# Side-chain substitutions in a minibinder against ribosomal protein eL31

The site considered here, on the archaeal large ribosomal subunit protein eL31, posed a problem of mixed chemistry. Methionine, phenylalanine and valine side chains lay exposed on its strands, with acidic residues beside them and in an adjoining loop. A binder to such a surface has to cover nonpolar groups without stripping water from carboxylates that then find no partner.

Target sequence: MEEKILKIPLGKVRKHSRHSRANKAVKVAKEELSKHLKLDKDDIYLDQGINEKIWENGIQNPPSKIKVRAMKFEDGVAEVELAEE

Starting sequence of the 92-residue minibinder: SERMKRLIRRMKRQILFRLRDYASQEDLKKIDKEMFEETIEMFENHDPDDLGAVRELMDRWYRIFVSHGVDEEKIREAMEEVWEEFMERVRQ

Predicted starting complex, target first:
């Protein structure tokens, strides 16, 4: 198991319709994590707390960045949780 | 079944996560690899839907952590908690 603390920028979602920003933010987060961890997006599991953080201010107002703890395992998957510091 | 394989692999990851503060990063990489190899061997030689085989796999995982010097009480605590969570998912 290998642990990394990452700041994931979500600012790209502001280029999308306000009605889809939170959904796009989840997609952007997985894309950025896929690059950092060198894993397919389908092998990256986001903890529910991340989704709750993205949606907490409504579909139109995802945060501009989130801080996460990513854990990459030998079986070729990563589990990612919110790093609340 | 593939569902059971995914749940067993998740159980492995959850045990590693709960024990991450009780071993060095170097040891955690080795433990992860050893656990993964035992898990794949179990999938190849046993039915992953056989809970007896899953319990035997957990005993092998336990011995892996012990062999790397991890506190046995912490291993038991982590495995008991993760087993309960696993069984709840199996029943869904």
């Amino acid at each position: 198991m290998e642990e990394k603390i990452l700041k994931i920028p979500l600012g790209k979602v502001r280029k999308h319709s306000r009605h889809s920003r939170a959904n796009k933010a989840v997609k952007v987060a997985k894309e950025e994590l896929s690059k950092h961890l060198k894993l397919d997006k389908d092998d990256i599991y986001l903890d529910q707390g991340i989704n709750e953080k993205i949606w907490e201010n409504g579909i139109q107002n995802p945060p501009s960045k989130i801080k996460v703890r990513a854990m990459k395992f030998e079986d070729g998957v990563a589990e990612v949780e919110l790093a609340e510091e | 079944s593939e569902r059971m394989k995914r749940l067993i692999r998740r159980m492995k990851r959850q045990i590693l996560f709960r024990l991450r503060d009780y071993a060095s990063q170097e040891d955690l990489k080795k433990i992860d690899k050893e656990m993964f190899e035992e898990t794949i061997e179990m999938f190849e030689n046993h039915d992953p839907d056989d809970l007896g085989a899953v319990r035997e796999l957990m005993d092998r995982w336990y011995r892996i952590f012990v062999s790397h010097g991890v506190d046995e009480e912490k291993i038991r605590e982590a495995m008991e908690e993760v087993w309960e969570e696993f069984m709840e998912r199996v029943r869904q």

All structures and outcomes described here were computed, and none was measured in an experiment. Each step made a substitution in the parent, meaning the best design up to that point, and was judged against it.

## 1. K33R

Lys33, in helix 2 of the binder, rested against the target's loop residue Glu74. K33R was predicted to be neutral and was not kept. Arginine made the same contact, as might be expected of another long, cationic side chain, while binder Arg20 gained a salt bridge to target Glu81.

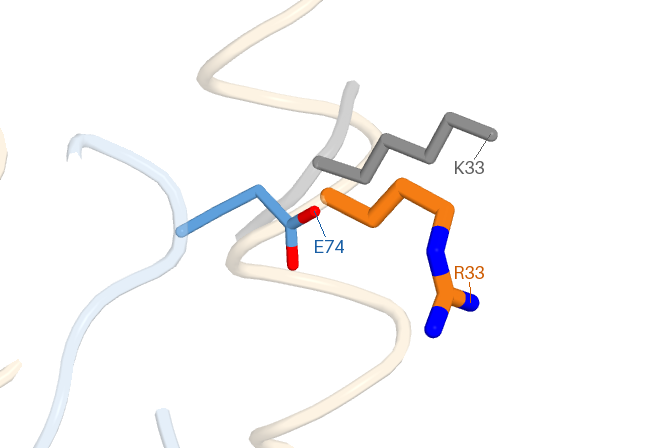
K33R beside target Glu74, with the old side chain in gray, the new one in orange and the target in blue. The close-ups each come from a single predicted structure, whose polar contacts are dashed; some don't hold up in repeat predictions, and the text doesn't count them.

## 2. Q25L

Binder Gln25, also in helix 2, only grazed the target's Met1, Glu2 and Glu3. Q25L brought no predicted gain or loss, so the parent stood. Leucine packed against target Glu3 and other contacts shifted: binder Arg20 paired with target Glu81, whereas binder Lys12 lost its salt bridge to target Asp75. These changes may have offset one another.

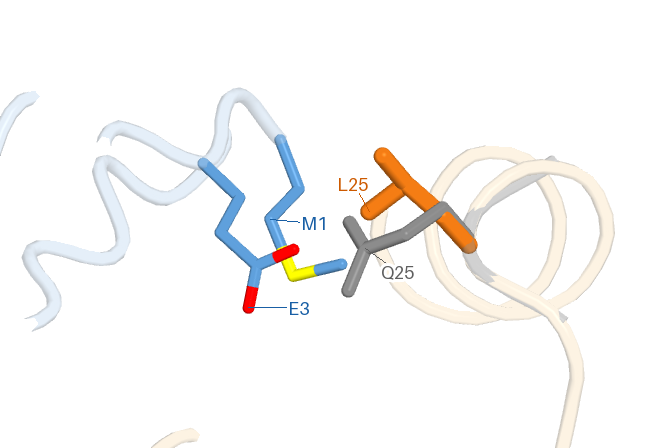
Q25L near target Met1 and Glu3, with the old binder laid onto the new pose.

## 3. F36K

The ring of Phe36, in binder helix 2, lay against target Glu74 and Asp75. F36K was computed to be neutral and was set aside. Lysine gave up the Asp75 contact but packed against Glu74 and hydrogen-bonded to its backbone, which perhaps compensated for the missing ring.

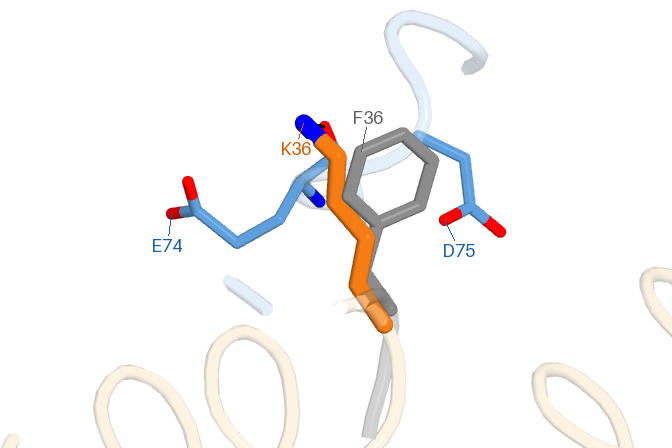
F36K with target Glu74 and Asp75.

## 4. Q25W

Q25W put tryptophan where the binder's glutamine had skimmed the target's first three residues. The result was a predicted loss, and the parent was retained. The complex could not be modelled with confidence. Since leucine had been tolerated, the larger, rigid indole may have been hard to accommodate beside the target's amino terminus.

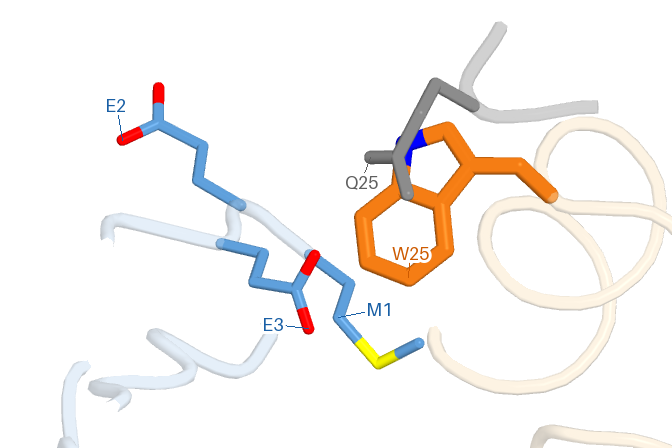
Q25W with target Met1, Glu2 and Glu3.

## 5. L28A

Leu28, in binder helix 2, shared a backbone-to-backbone hydrogen bond with target Met1. L28A was predicted to be neutral and was not adopted. Alanine scarcely reached Met1, binder Lys12 lost its salt bridge, and binder Arg20 gained one to target Glu81. Neither the leucine side chain nor the hydrogen bond appeared essential.

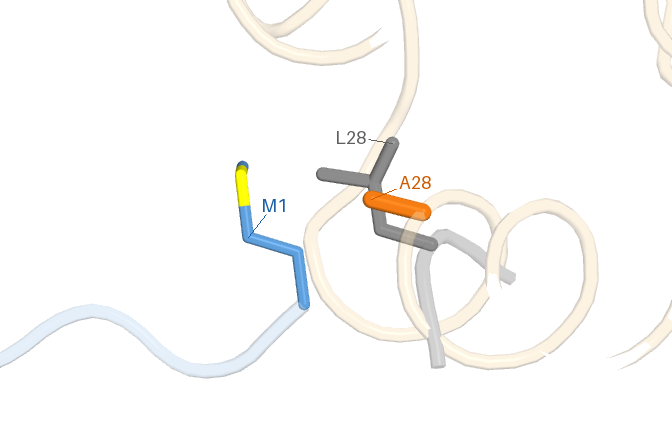
L28A beside target Met1.

## 6. D32A

Asp32, in binder helix 2, hydrogen-bonded to the backbone of target Met1 and Glu74, and packed against both residues and Phe73. D32A gave a large predicted loss and was rejected. No reliable binding pose emerged. Alanine has no side-chain hydrogen-bond acceptor, so it probably released a link to two separate parts of the target chain.

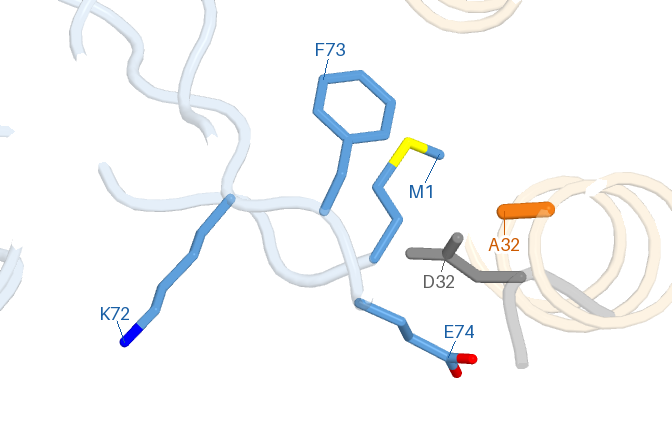
D32A among target Met1, Lys72, Phe73 and Glu74.

## 7. F36R

F36R replaced the binder ring lying on target Glu74 and Asp75 with arginine. This variant was expected to be a weaker binder and was dropped. Its placement on the target was uncertain, leaving no contacts to explain the result. Because lysine had been tolerated, the shape of the guanidinium group was a likelier cause than its charge.

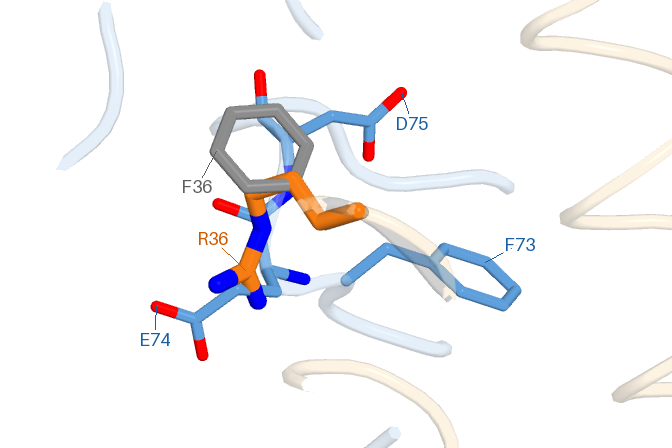
F36R laid onto the earlier design's pose, with target Phe73, Glu74 and Asp75.

## 8. D32K

D32K reversed the charge of the binder aspartate that bridged the backbone of target Met1 and Glu74. It was computed to be strongly unfavorable, and the starting design remained the parent. As with alanine, no dependable complex was obtained. Both results suggested that this position needed a hydrogen-bond acceptor, however attractive a cation might seem near an acidic loop.

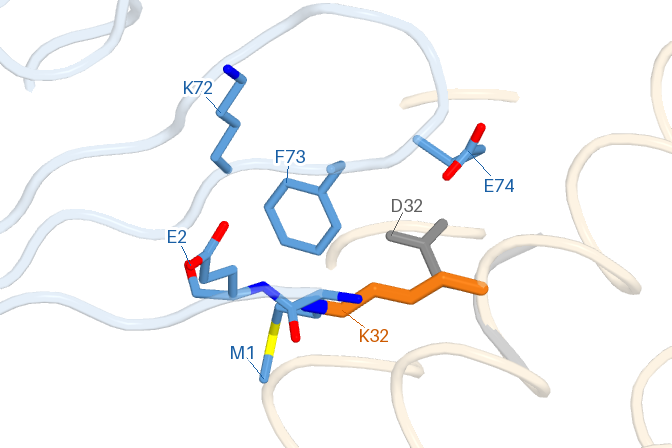
D32K laid onto the earlier design's pose, with target Met1, Glu2, Lys72, Phe73 and Glu74.

## 9. R9N

Arg9, in binder helix 1, made only glancing contact with target Asp75. R9N was predicted to be beneficial, and the variant became the parent. Asparagine touched Asp75 just as lightly, so the contacts did not account for the gain.

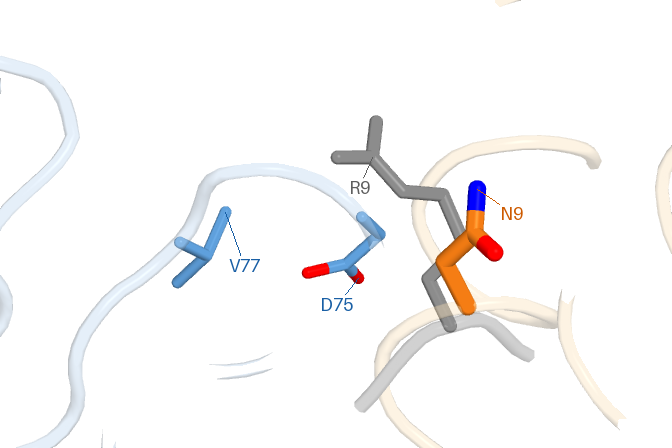
R9N near target Asp75 and Val77.

## 10. K33R

K33R was tried again in the parent carrying Asn9, where binder Lys33 still lay against target Glu74. It was again predicted to be neutral, and lysine stayed. Arginine preserved the contact, and a new salt bridge from binder Lys29 to target Glu2 brought no evident benefit.

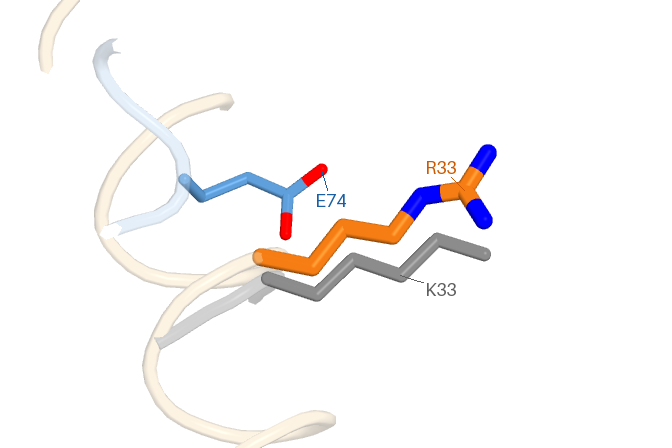
K33R in the Asn9 parent, beside target Glu74.

## 11. R13Y

Arg13, in binder helix 1, packed against target Phe73, Asp75, Val77 and Glu79, forming salt bridges with both acids. R13Y was predicted to be severely deleterious and was discarded. The variant could not be placed reliably. Arginine probably suited this spot because its aliphatic stem could cover nonpolar groups while its tip paired with carboxylates, and tyrosine could not supply that charge.

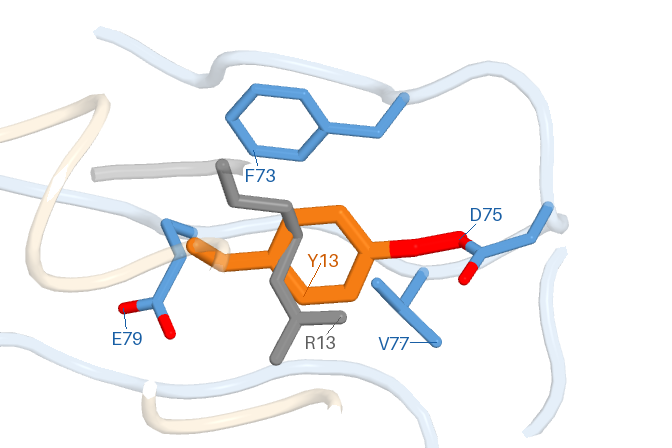
R13Y with target Phe73, Asp75, Val77 and Glu79.

## 12. K12R

Lys12, in binder helix 1, formed a salt bridge with target Asp75. K12R left predicted binding about the same and was not carried forward. Arginine kept the bridge, suggesting that either cation would serve. Elsewhere, binder Gln14 gained a hydrogen bond to target Glu79, and binder Lys29 paired with target Glu2.

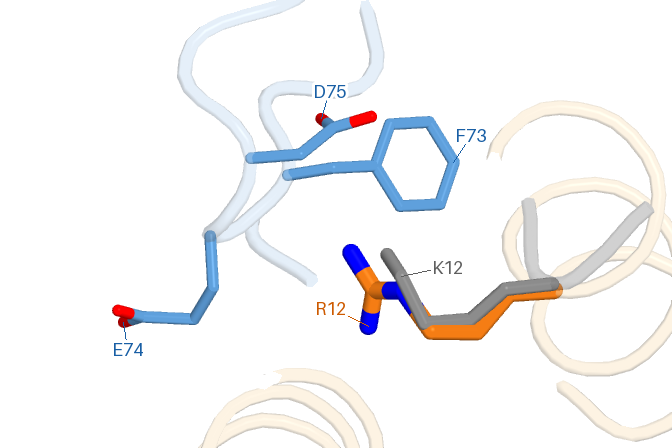
K12R with target Phe73, Glu74 and Asp75.

## 13. L16E

Leu16, in binder helix 1, sat against target Phe73. L16E was computed to be unfavorable, so the parent was unchanged. Glutamate still reached the ring, but target Asp75 lost its salt bridge with binder Lys12 and its packing with binder Arg13. A carboxylate was probably costly against a nonpolar residue in acidic surroundings.

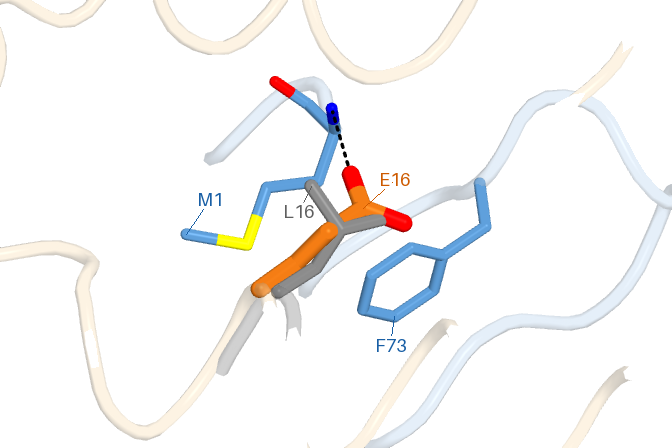
L16E near target Met1 and Phe73.

## 14. L16W

L16W exchanged the same binder leucine on target Phe73 for tryptophan. This produced a predicted gain and was carried forward with R9N. The indole reached both Phe73 and Met1 of the target, and this wider nonpolar coverage was the likely advantage. Binder Asn9 and Lys12 also settled against target Asp75, and binder Phe17 against Phe73, although some contacts were lost, including the backbone hydrogen bond from binder Leu28.

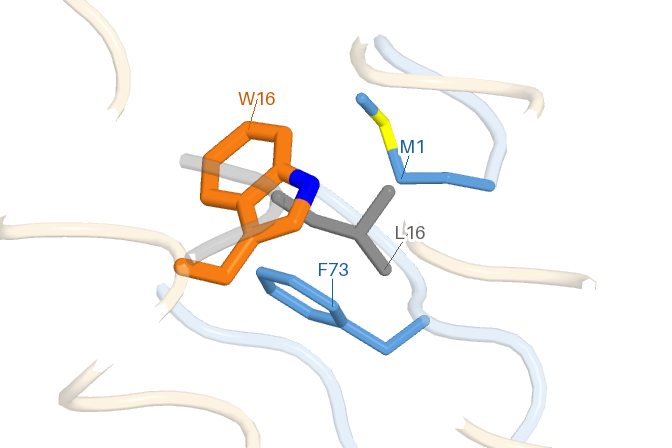
L16W near target Met1 and Phe73.

## 15. F36M

F36M placed methionine where binder Phe36 met target Glu74 and Asp75. The variant was expected to be a much weaker binder and was rejected. Its modelled pose was too uncertain to show why. Given the results for lysine and arginine, albeit in an earlier parent, neither hydrophobicity nor charge alone described this position's preference.

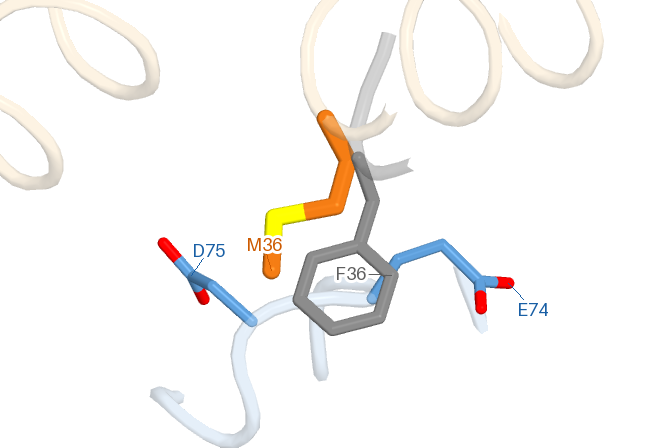
F36M with target Glu74 and Asp75.

## 16. F17L

Phe17, in binder helix 1, covered the target's strand residues Met71, Phe73 and Glu79. F17L was computed to be favorable and gave the new parent. Leucine retained all three partners, and binder Arg10 now packed against target Tyr45. The smaller side chain may have let the helix sit better on the strands.

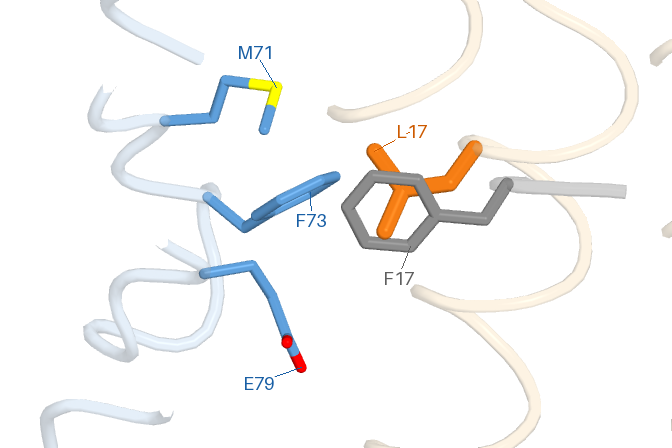
F17L with target Met71, Phe73 and Glu79.

## 17. W16L

W16L restored leucine where binder Trp16 spanned target Met1 and Phe73. A predicted loss followed, and tryptophan was retained. Leucine touched only Phe73. Although binder Arg20 moved against Met1, binder Asn9 and Lys12 no longer packed against target Asp75, nor binder Arg10 against target Tyr45. The indole thus appeared to help seat helix 1 with either phenylalanine or leucine beside it.

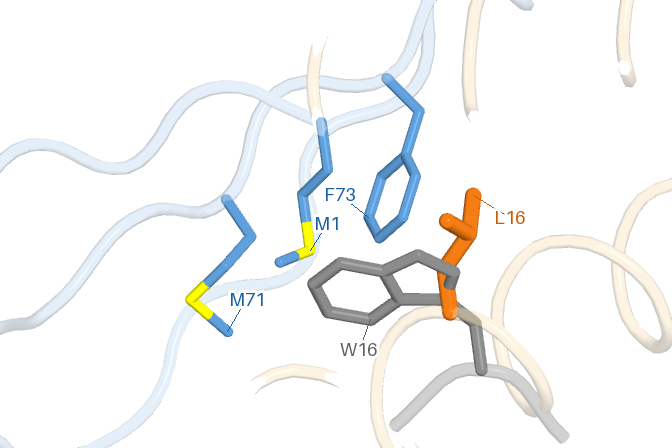
W16L with target Met1, Met71 and Phe73.

## The best design and the preferences of the site

The best design carried R9N+L16W+F17L. It was expected to be a much stronger binder than the starting design, and its interface was modelled with confidence.

Final sequence: SERMKRLINRMKRQIWLRLRDYASQEDLKKIDKEMFEETIEMFENHDPDDLGAVRELMDRWYRIFVSHGVDEEKIREAMEEVWEEFMERVRQ

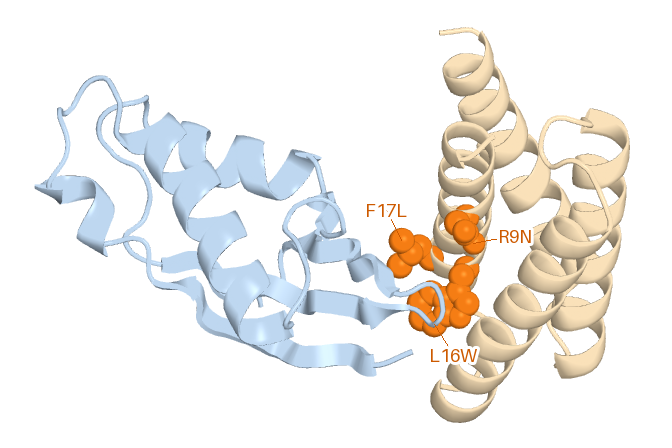
The final complex, with the target in pale blue, the binder in pale orange and the side chains changed by R9N+L16W+F17L as orange spheres.

On binder helix 1, the predictions favored a nonpolar center with cations alongside it. Position 16 did best with a broad aromatic side chain over target Met1 and Phe73, and position 17 then preferred leucine to phenylalanine. Binder Arg13 combined packing with salt bridges to target Asp75 and Glu79, and position 12 accepted lysine or arginine. Asparagine was favored over arginine at position 9, for reasons that remained unclear.

On binder helix 2, the predictions favored keeping Asp32 as a hydrogen-bond acceptor for the target backbone and Phe36 against the acidic loop, where lysine was the only tolerated replacement among those tried. Leucine at 25, alanine at 28 and arginine at 33 made little difference. The predictions disfavored tyrosine at 13, an acid at 16, tryptophan at 25, alanine or lysine at 32, and arginine or methionine at 36. Despite the acidity of the site, no substitution that added positive charge gave a predicted gain.